A valine sits amid the polar side chains of a helix in pyridoxal kinase from Sphingobacterium, at the heart of the site covered by an 81-residue minibinder. All structures and binding effects described here were computed, not measured.

Target sequence: MKDKDAKIVSVQSLVSTGYVGNNMAMFAAQLHASDVCMLPTVLLSSATDNPDYRGDVIAAELFSELVIGMDLGLDKTISHYFITGYISAVALVDTTAVWISSCKDSGCVAYYIYDPVFGDFRTSGLYLSEDAVAHSLKMLLPLCDIMTPNHFEMEYILRGKFETQEELSELLTHFPLLKDKKIIITGAHLRDTPEGYLENLLVIDGHIERFMAARIPIEAVGTGDLFTALVTVELKNGRSISESINYTTEFISAVLSRVNARDSTEIRAEDLLYAKEKMNVLQIYKGGKIDENS

Starting binder: DDDDDDEEEKKEVKKIAKEGLKEAGLEDLEEFIDSTIDILLQILRRYGGGNLKPFVRRFFKNAREFEEEYFDDDDRRRRRR

In silico complex, binder last:
């Protein structure tokens, strides 16, 4: 009953143009009739893959004022959903971590989803300094219920490379602190991943479930942010984590196929709207319901 | 003045938080009180001082325990500086 009043609190970047960070999360959630409470960590003219970007980290005092305002406005009798994504400043990580922990103590957190946005293969490494990455892991990872690292980030966190499920499982045995986390590894490529495909992997209690997707040959920013936002929205709407990942995998495939068909690498509002319309049609084709009521 | 009242409450927050860190053996983390002072003040105002100290103790103890279990000895030495 009160789940329809639940909010998604999203702590990540905000940009003047493009669909990354909070820009992506807000529109994706709105397409699914979900409200987002955004807390910007940076204000930039565009995503940082544009070398001409301008802007800066949100001043720590202003960020704290926004957090306090959100804390005062959240209905603590309802369990809300929290996302963290790109946070470059230590002080903002600290404030966010303390706030989320206090919200968990109040019983108003349904899930905290940690997107450890600190690198990928496209940038040939880290977006953040090693110290900033370590600080994020120290303060935010322990608090999360779900995490959404990409393959590069997961290898960084596990301090090892994996190309098979067995190698992934072995690396995980060295990190017992992760055993209570639900881990969604995005854009994974294993040795047995078929050519022309990539995967999203769900790790729960050492069990690995694999979600196959056709690899669309474009480099688009914001797909990770979209992934985390959609999984969160679908969890809020009562889907299981597996069904949320499956829905999200199909949605992103539709977005990227649309962008590719227009000979572009930039996700636009029309691509996201198109994907939502396609998902609605797929539900009707399957008998008007999302496959399984989970 | 509201500014003077805020400074008195921030002093109380710092005192309570330092006590919580001391009880957990985490005095080396006192600099984090400054980076979180505003949200800790919000916790004091909303839940009272009796809830602030155990919160600080638990939060920083959990972060330290995670740090010790996740990072190797070289990383831990660097993080504590």
């Amino acid at each position: 009953m009160k789940d329809k009043d639940a909010k998604i609190v999203s702590v990540q970047s905000l940009v003047s143009t493009g669909y990354v960070g909070n820009n992506m999360a807000m529109f994706a959630a709105q397409l699914h009739a979900s409200d987002v409470c955004m807390l910007p960590t940076v204000l930039l003219s565009s995503a940082t893959d544009n070398p001409d970007y301008r802007g800066d980290v949100i001043a720590a005092e202003l960020f704290s004022e926004l957090v306090i305002g959100m804390d005062l406005g959240l209905d603590k009798t309802i369990s809300h959903y929290f996302i963290t994504g790109y946070i470059s400043a230590v002080a903002l990580v600290d404030t966010t971590a303390v706030w989320i922990s206090s919200c968990k103590d109040s019983g108003c957190v349904a899930y905290y989803i940690y997107d450890p946005v600190f690198g990928d293969f496209r940038t040939s490494g880290l977006y953040l300094s090693e110290d900033a990455v370590a600080h994020s892991l120290k303060m935010l990872l322990p608090l999360c219920d779900i995490m959404t690292p990409n393959h590069f980030e997961m290898e960084y966190i596990l301090r090892g490379k994996f190309e098979t499920q067995e190698e992934l499982s072995e690396l995980l045995t060295h990190f017992p602190l992760l055993k209570d986390k639900k881990i969604i590894i995005t854009g994974a490529h294993l040795r047995d991943t078929p050519e022309g495909y990539l995967e999203n992997l769900l790790v729960i209690d050492g069990h690995i479930e694999r979600f196959m997707a056709a690899r669309i040959p474009i480099e688009a920013v914001g797909t990770g942010d979209l992934f985390t936002a959609l999984v969160t929205v679908e969890l809020k709407n009562g889907r299981s984590i597996s069904e949320s990942i499956n829905y999200t995998t199909e949605f992103i495939s539709a977005v990227l196929s649309r962008v590719n068909a227009r000979d572009s690498t930039e996700i636009r509002a029309e691509d996201l709207l198109y994907a939502k319309e396609k998902m609605n049609v797929l539900q009707i084709y399957k008998g008007g319901k999302i496959d399984e009521n989970s | 003045d509201d500014d003077d009242d805020d400074e008195e409450e921030k002093k109380e927050v710092k005192k309570i938080a330092k006590e919580g860190l001391k009880e957990a053996g985490l005095e080396d983390l006192e600099e984090f009180i400054d980076s979180t002072i505003d949200i800790l003040l919000q916790i004091l105002r909303r839940y009272g001082g009796g809830n602030l100290k155990p919160f600080v103790r638990r939060f920083f103890k959990n972060a330290r325990e995670f740090e010790e279990e996740y990072f190797d000895d070289d990383d831990r030495r660097r993080r504590r500086r």

In the starting model, the binder's second and third helices surrounded that valine, target V98, with T36, I39, F55 and F59. Each trial made substitutions in the baseline, the best design so far.

Trial 1 changed L to M at position 40, Q to K at 42 and F to Y at 55, and the predicted effect was strongly negative. Binder Q42 had hydrogen-bonded to target D71, while F55 lay against target V98, S101 and S102, and L40 grazed that valine. The variant could not be placed reliably, leaving the cause unclear.

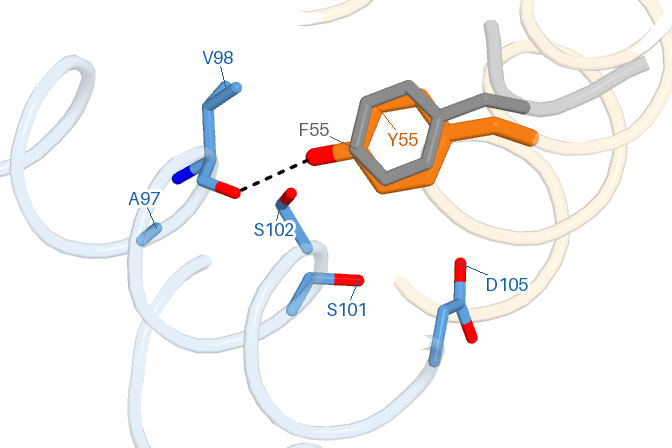
F to Y at position 55 near target V98, S101 and S102, with the old side chain gray, the new one orange and target residues blue. These views use one predicted model apiece and draw its polar contacts as dashes; the discussion ignores those that don't recur across predictions.

Trial 2 combined F to H at position 32, Q to R at 42 and R to D at 46, and ranked worse. Binder H32 hydrogen-bonded to target D94 but lost target H135. R42 formed a salt bridge with target D71, yet sat near target K76, while D46 approached the acidic D71. Repulsion between like charges may have outweighed the gains.

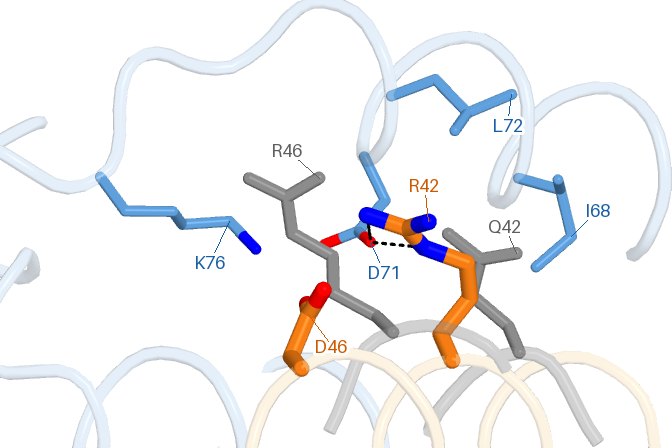
Q to R at position 42 and R to D at 46, with target I68, D71, L72 and K76.

In trial 3, A to V at position 63 was predicted to bind better. Alanine had made no lasting contact, whereas valine reached target K138 and M139. Its extra methyl groups probably filled a gap beside the methionine and the lysine's hydrocarbon stem. V63 entered the baseline.

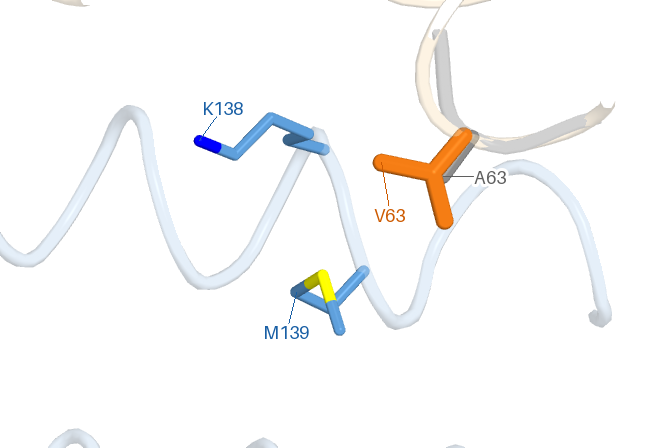
A to V at position 63, with target K138 and M139.

Trial 4 changed F to H at position 32, R to M at 46 and D to Y at 72, and ranked far worse. Position 32 traded target D94 and H135 for V90, M46 gave up a salt bridge to target D71, and Y72 found no stable partner. Any of these changes could have contributed.

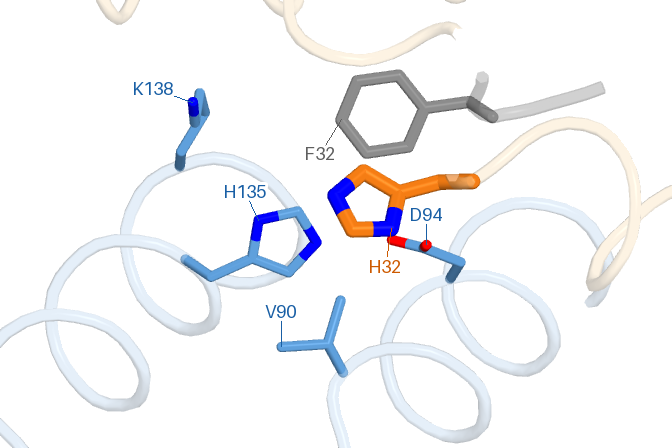
F to H at position 32, with target V90, D94, H135 and K138.

For trial 5, S to N at position 35, I to L at 43 and Y to M at 47 had a positive predicted effect. Binder N35 kept serine's hydrogen bonds and added packing against target D94. L43 still met target S102. M47 lost tyrosine's hydrogen bond to target S106, but binder R46 gained one to target S102. A closer polar fit may have helped, though no substitution was tested alone. All three were carried forward.

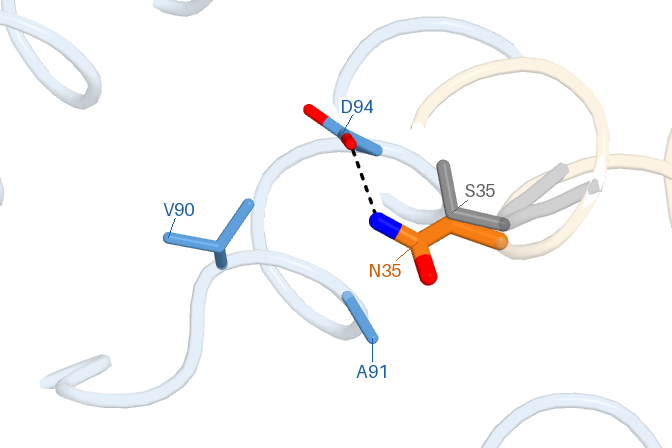
S to N at position 35, with target V90, A91 and D94.

Trial 6 changed F to L at position 32, F to V at 66 and Y to F at 70, and ranked about level, leaving the baseline in place. The smaller L32 lost target V98, and V66 lost target K138 and L141. F70 shed a hydrogen bond but picked up target L141, L177 and L178, so new nonpolar packing may have offset the losses.

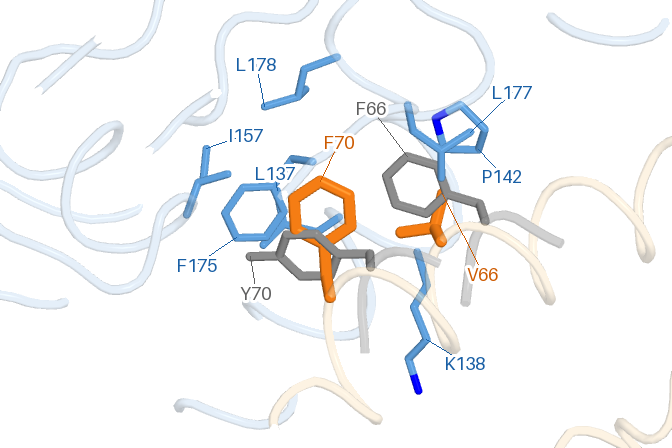
Y to F at position 70 and F to V at 66, with target K138, P142, I157, F175 and L177.

With F to D at position 32, F to L at 71 and R to N at 79, trial 7 was predicted to bind far worse. Binder F32 had rested on target D94, V98 and M139, and both F71 and R79 on target A134. An aspartate beside target D94 could be repelled, but no dependable structure emerged to support that idea.

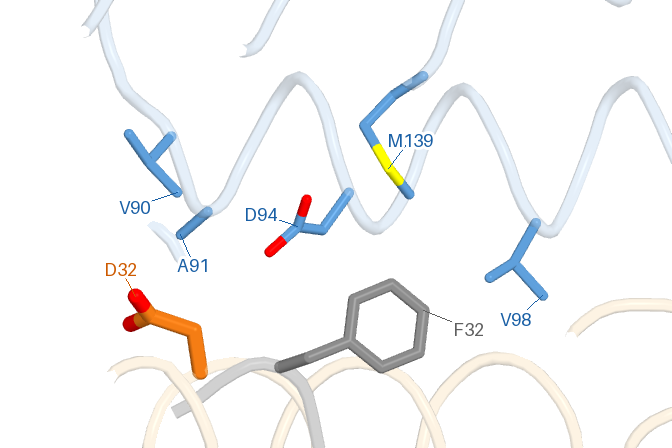
F to D at position 32, with the variant laid onto the earlier pose near target D94, V98 and M139.

Trial 8 isolated Y to F at position 70, and the predicted effect was neutral. Removing the hydroxyl cost the hydrogen bond to the backbone of target I157, but the ring still met target I157 and F175, and the binder's backbone still bonded to target R159. The hydroxyl thus seemed dispensable, although the baseline kept Y70.

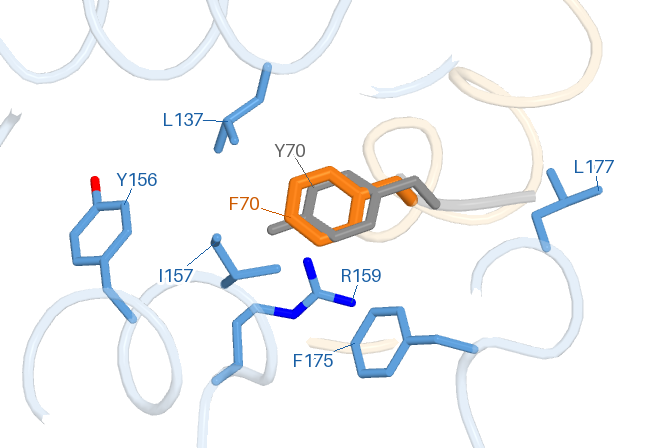
Y to F at position 70, with target L137, I157, R159 and F175.

In trial 9, L to K at position 40 ranked far worse. Leucine had only brushed target V98. Lysine formed a salt bridge with target D94, but the binder shifted, pulling F32 off target V98 and M139, and N35 off target A91. The new charge pair apparently came at the expense of the wider fit.

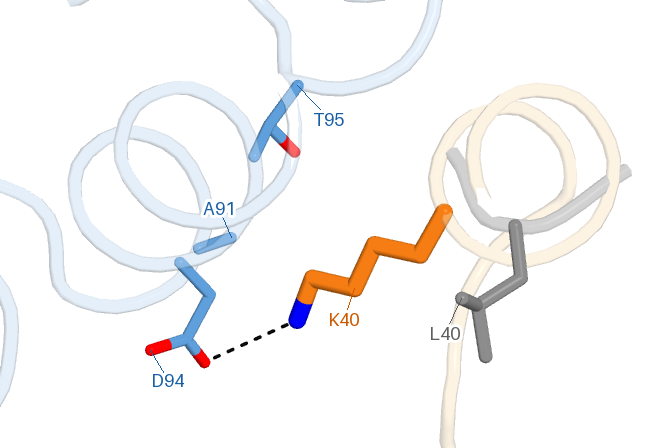
L to K at position 40, with the old binder laid onto the new pose near target A91, D94 and T95.

Trial 10 changed N to E at position 35, L to V at 43 and V to T at 63, with a strongly negative predicted effect. Binder E35 lost the hydrogen bonds to target D94 and T95, V43 left target S102, and the more polar T63 lost target M139. Glutamate may have been unwelcome beside the target's aspartate, but the three effects could not be separated.

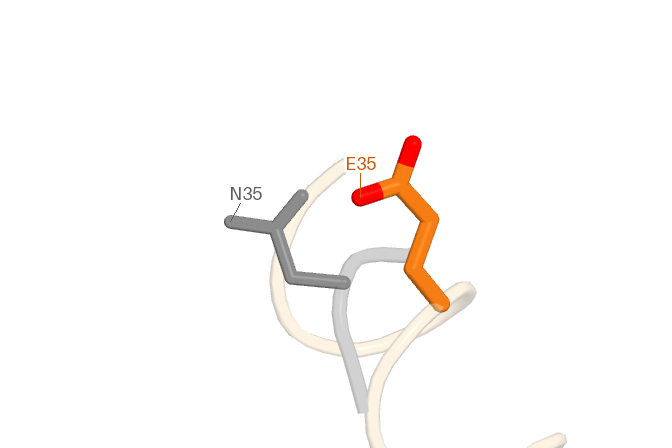
N to E at position 35, with the old binder laid onto the new pose.

Trial 11, F to S at position 71, left the ranking much the same and was not kept. The ring in this binder loop had touched target A134, while serine made no steady contact, suggesting that this peripheral packing mattered little.

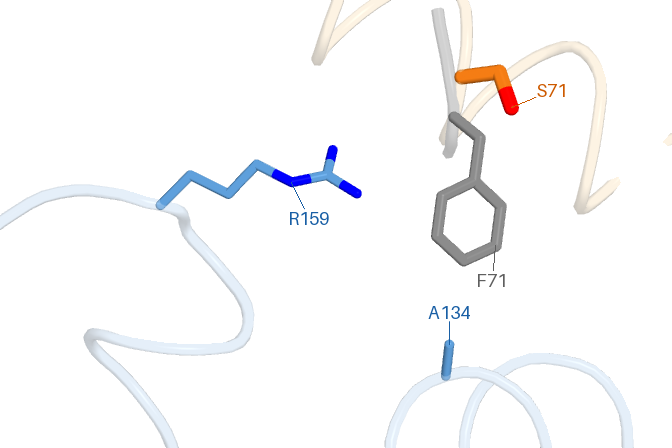
F to S at position 71, with target A134 and R159.

In trial 12, R to N at position 58 was predicted to bind about as well as the baseline, which stood. The shorter, neutral asparagine lost the salt bridge to target D105. Exposed charge pairs often add little because water competes for both partners, as may have happened here.

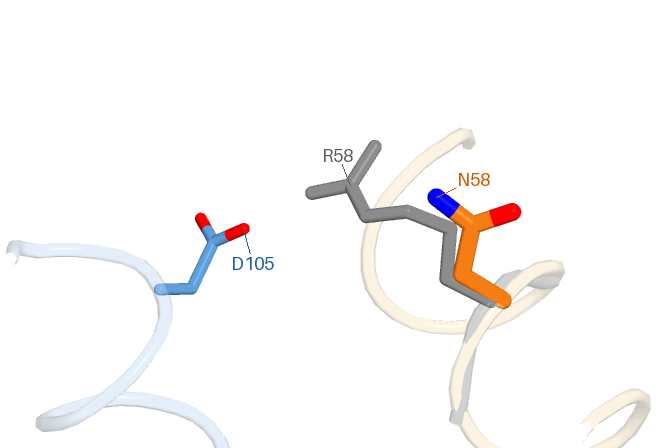
R to N at position 58, with target D105.

Trial 13 changed F to R at position 32, with no clear predicted effect. Arginine gave up target V98 and M139 for a salt bridge to target D94 and contact with target H135, while nearing the positive target K138. Gains and costs plausibly cancelled, and F32 stayed.

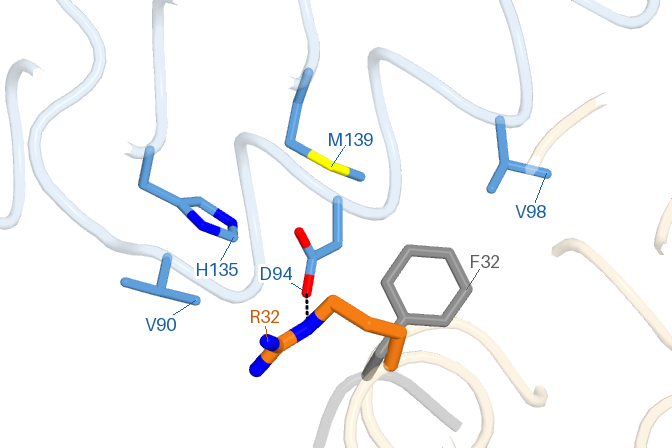
F to R at position 32, with target D94, V98, H135 and M139.

For trial 14, L to M at position 43 ranked alongside the baseline and was not adopted. Both side chains lay against target S102, consistent with room for either medium-sized nonpolar residue.

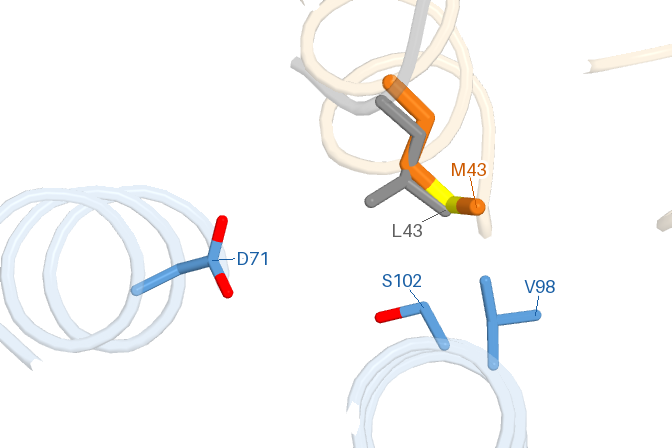
L to M at position 43, with target D71, V98 and S102.

Trial 15 tested F to L at position 32 alone; the predicted effect was neutral, and the baseline held. Leucine only skimmed target D94 and H135, so phenylalanine's fuller packing appeared unnecessary.

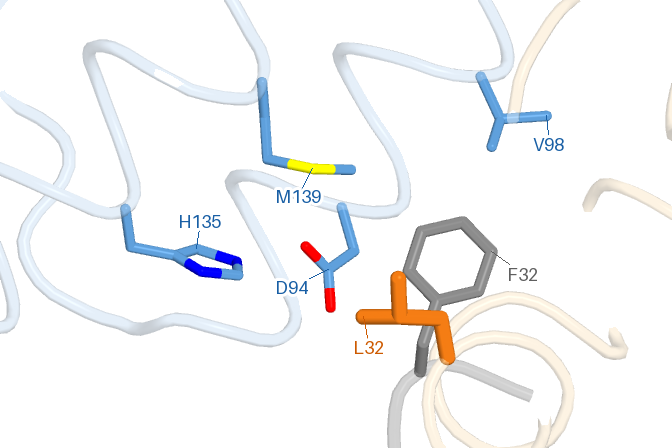
F to L at position 32, with target D94, V98, H135 and M139.

The best design came from trial 5 and carried N35, L43, M47 and V63. It ranked better than the start, and its interface was modelled with confidence.

Final binder: DDDDDDEEEKKEVKKIAKEGLKEAGLEDLEEFIDNTIDILLQLLRRMGGGNLKPFVRRFFKNVREFEEEYFDDDDRRRRRR

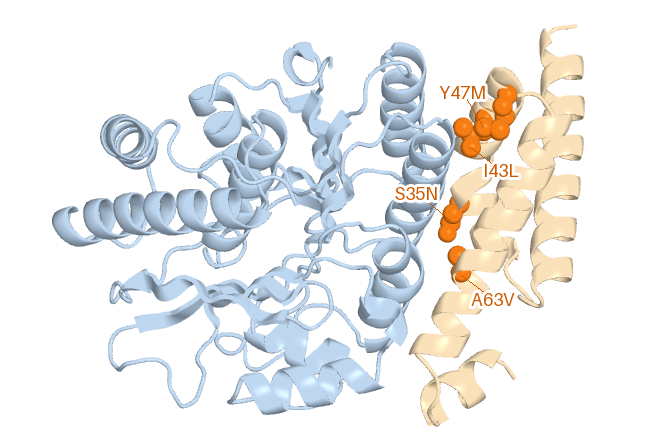
The final complex, with the target pale blue, the binder pale orange and side chains that differ from the start as orange spheres.

Overall, the predictions favored a nonpolar center with polar partners beside it. Binder T36, I39, F55 and F59 covered target V98, though none was varied alone. Valine at 63, against target K138 and M139, gave the only gain traced to a single substitution. A neutral hydrogen-bonding asparagine at 35 was favored together with L43 and M47. Binder Q42 and R46 supplied polar partners for target D71, while F66 and an aromatic ring at 70 covered the patch around target L141, I157 and F175.

Position 32 tolerated leucine or arginine, 43 methionine, 58 asparagine and 71 serine. The predictions argued against lysine at 40 and, less certainly because the substitutions came in groups, against histidine at 32 or acidic residues at 32, 35 and 46, near target D94 and D71.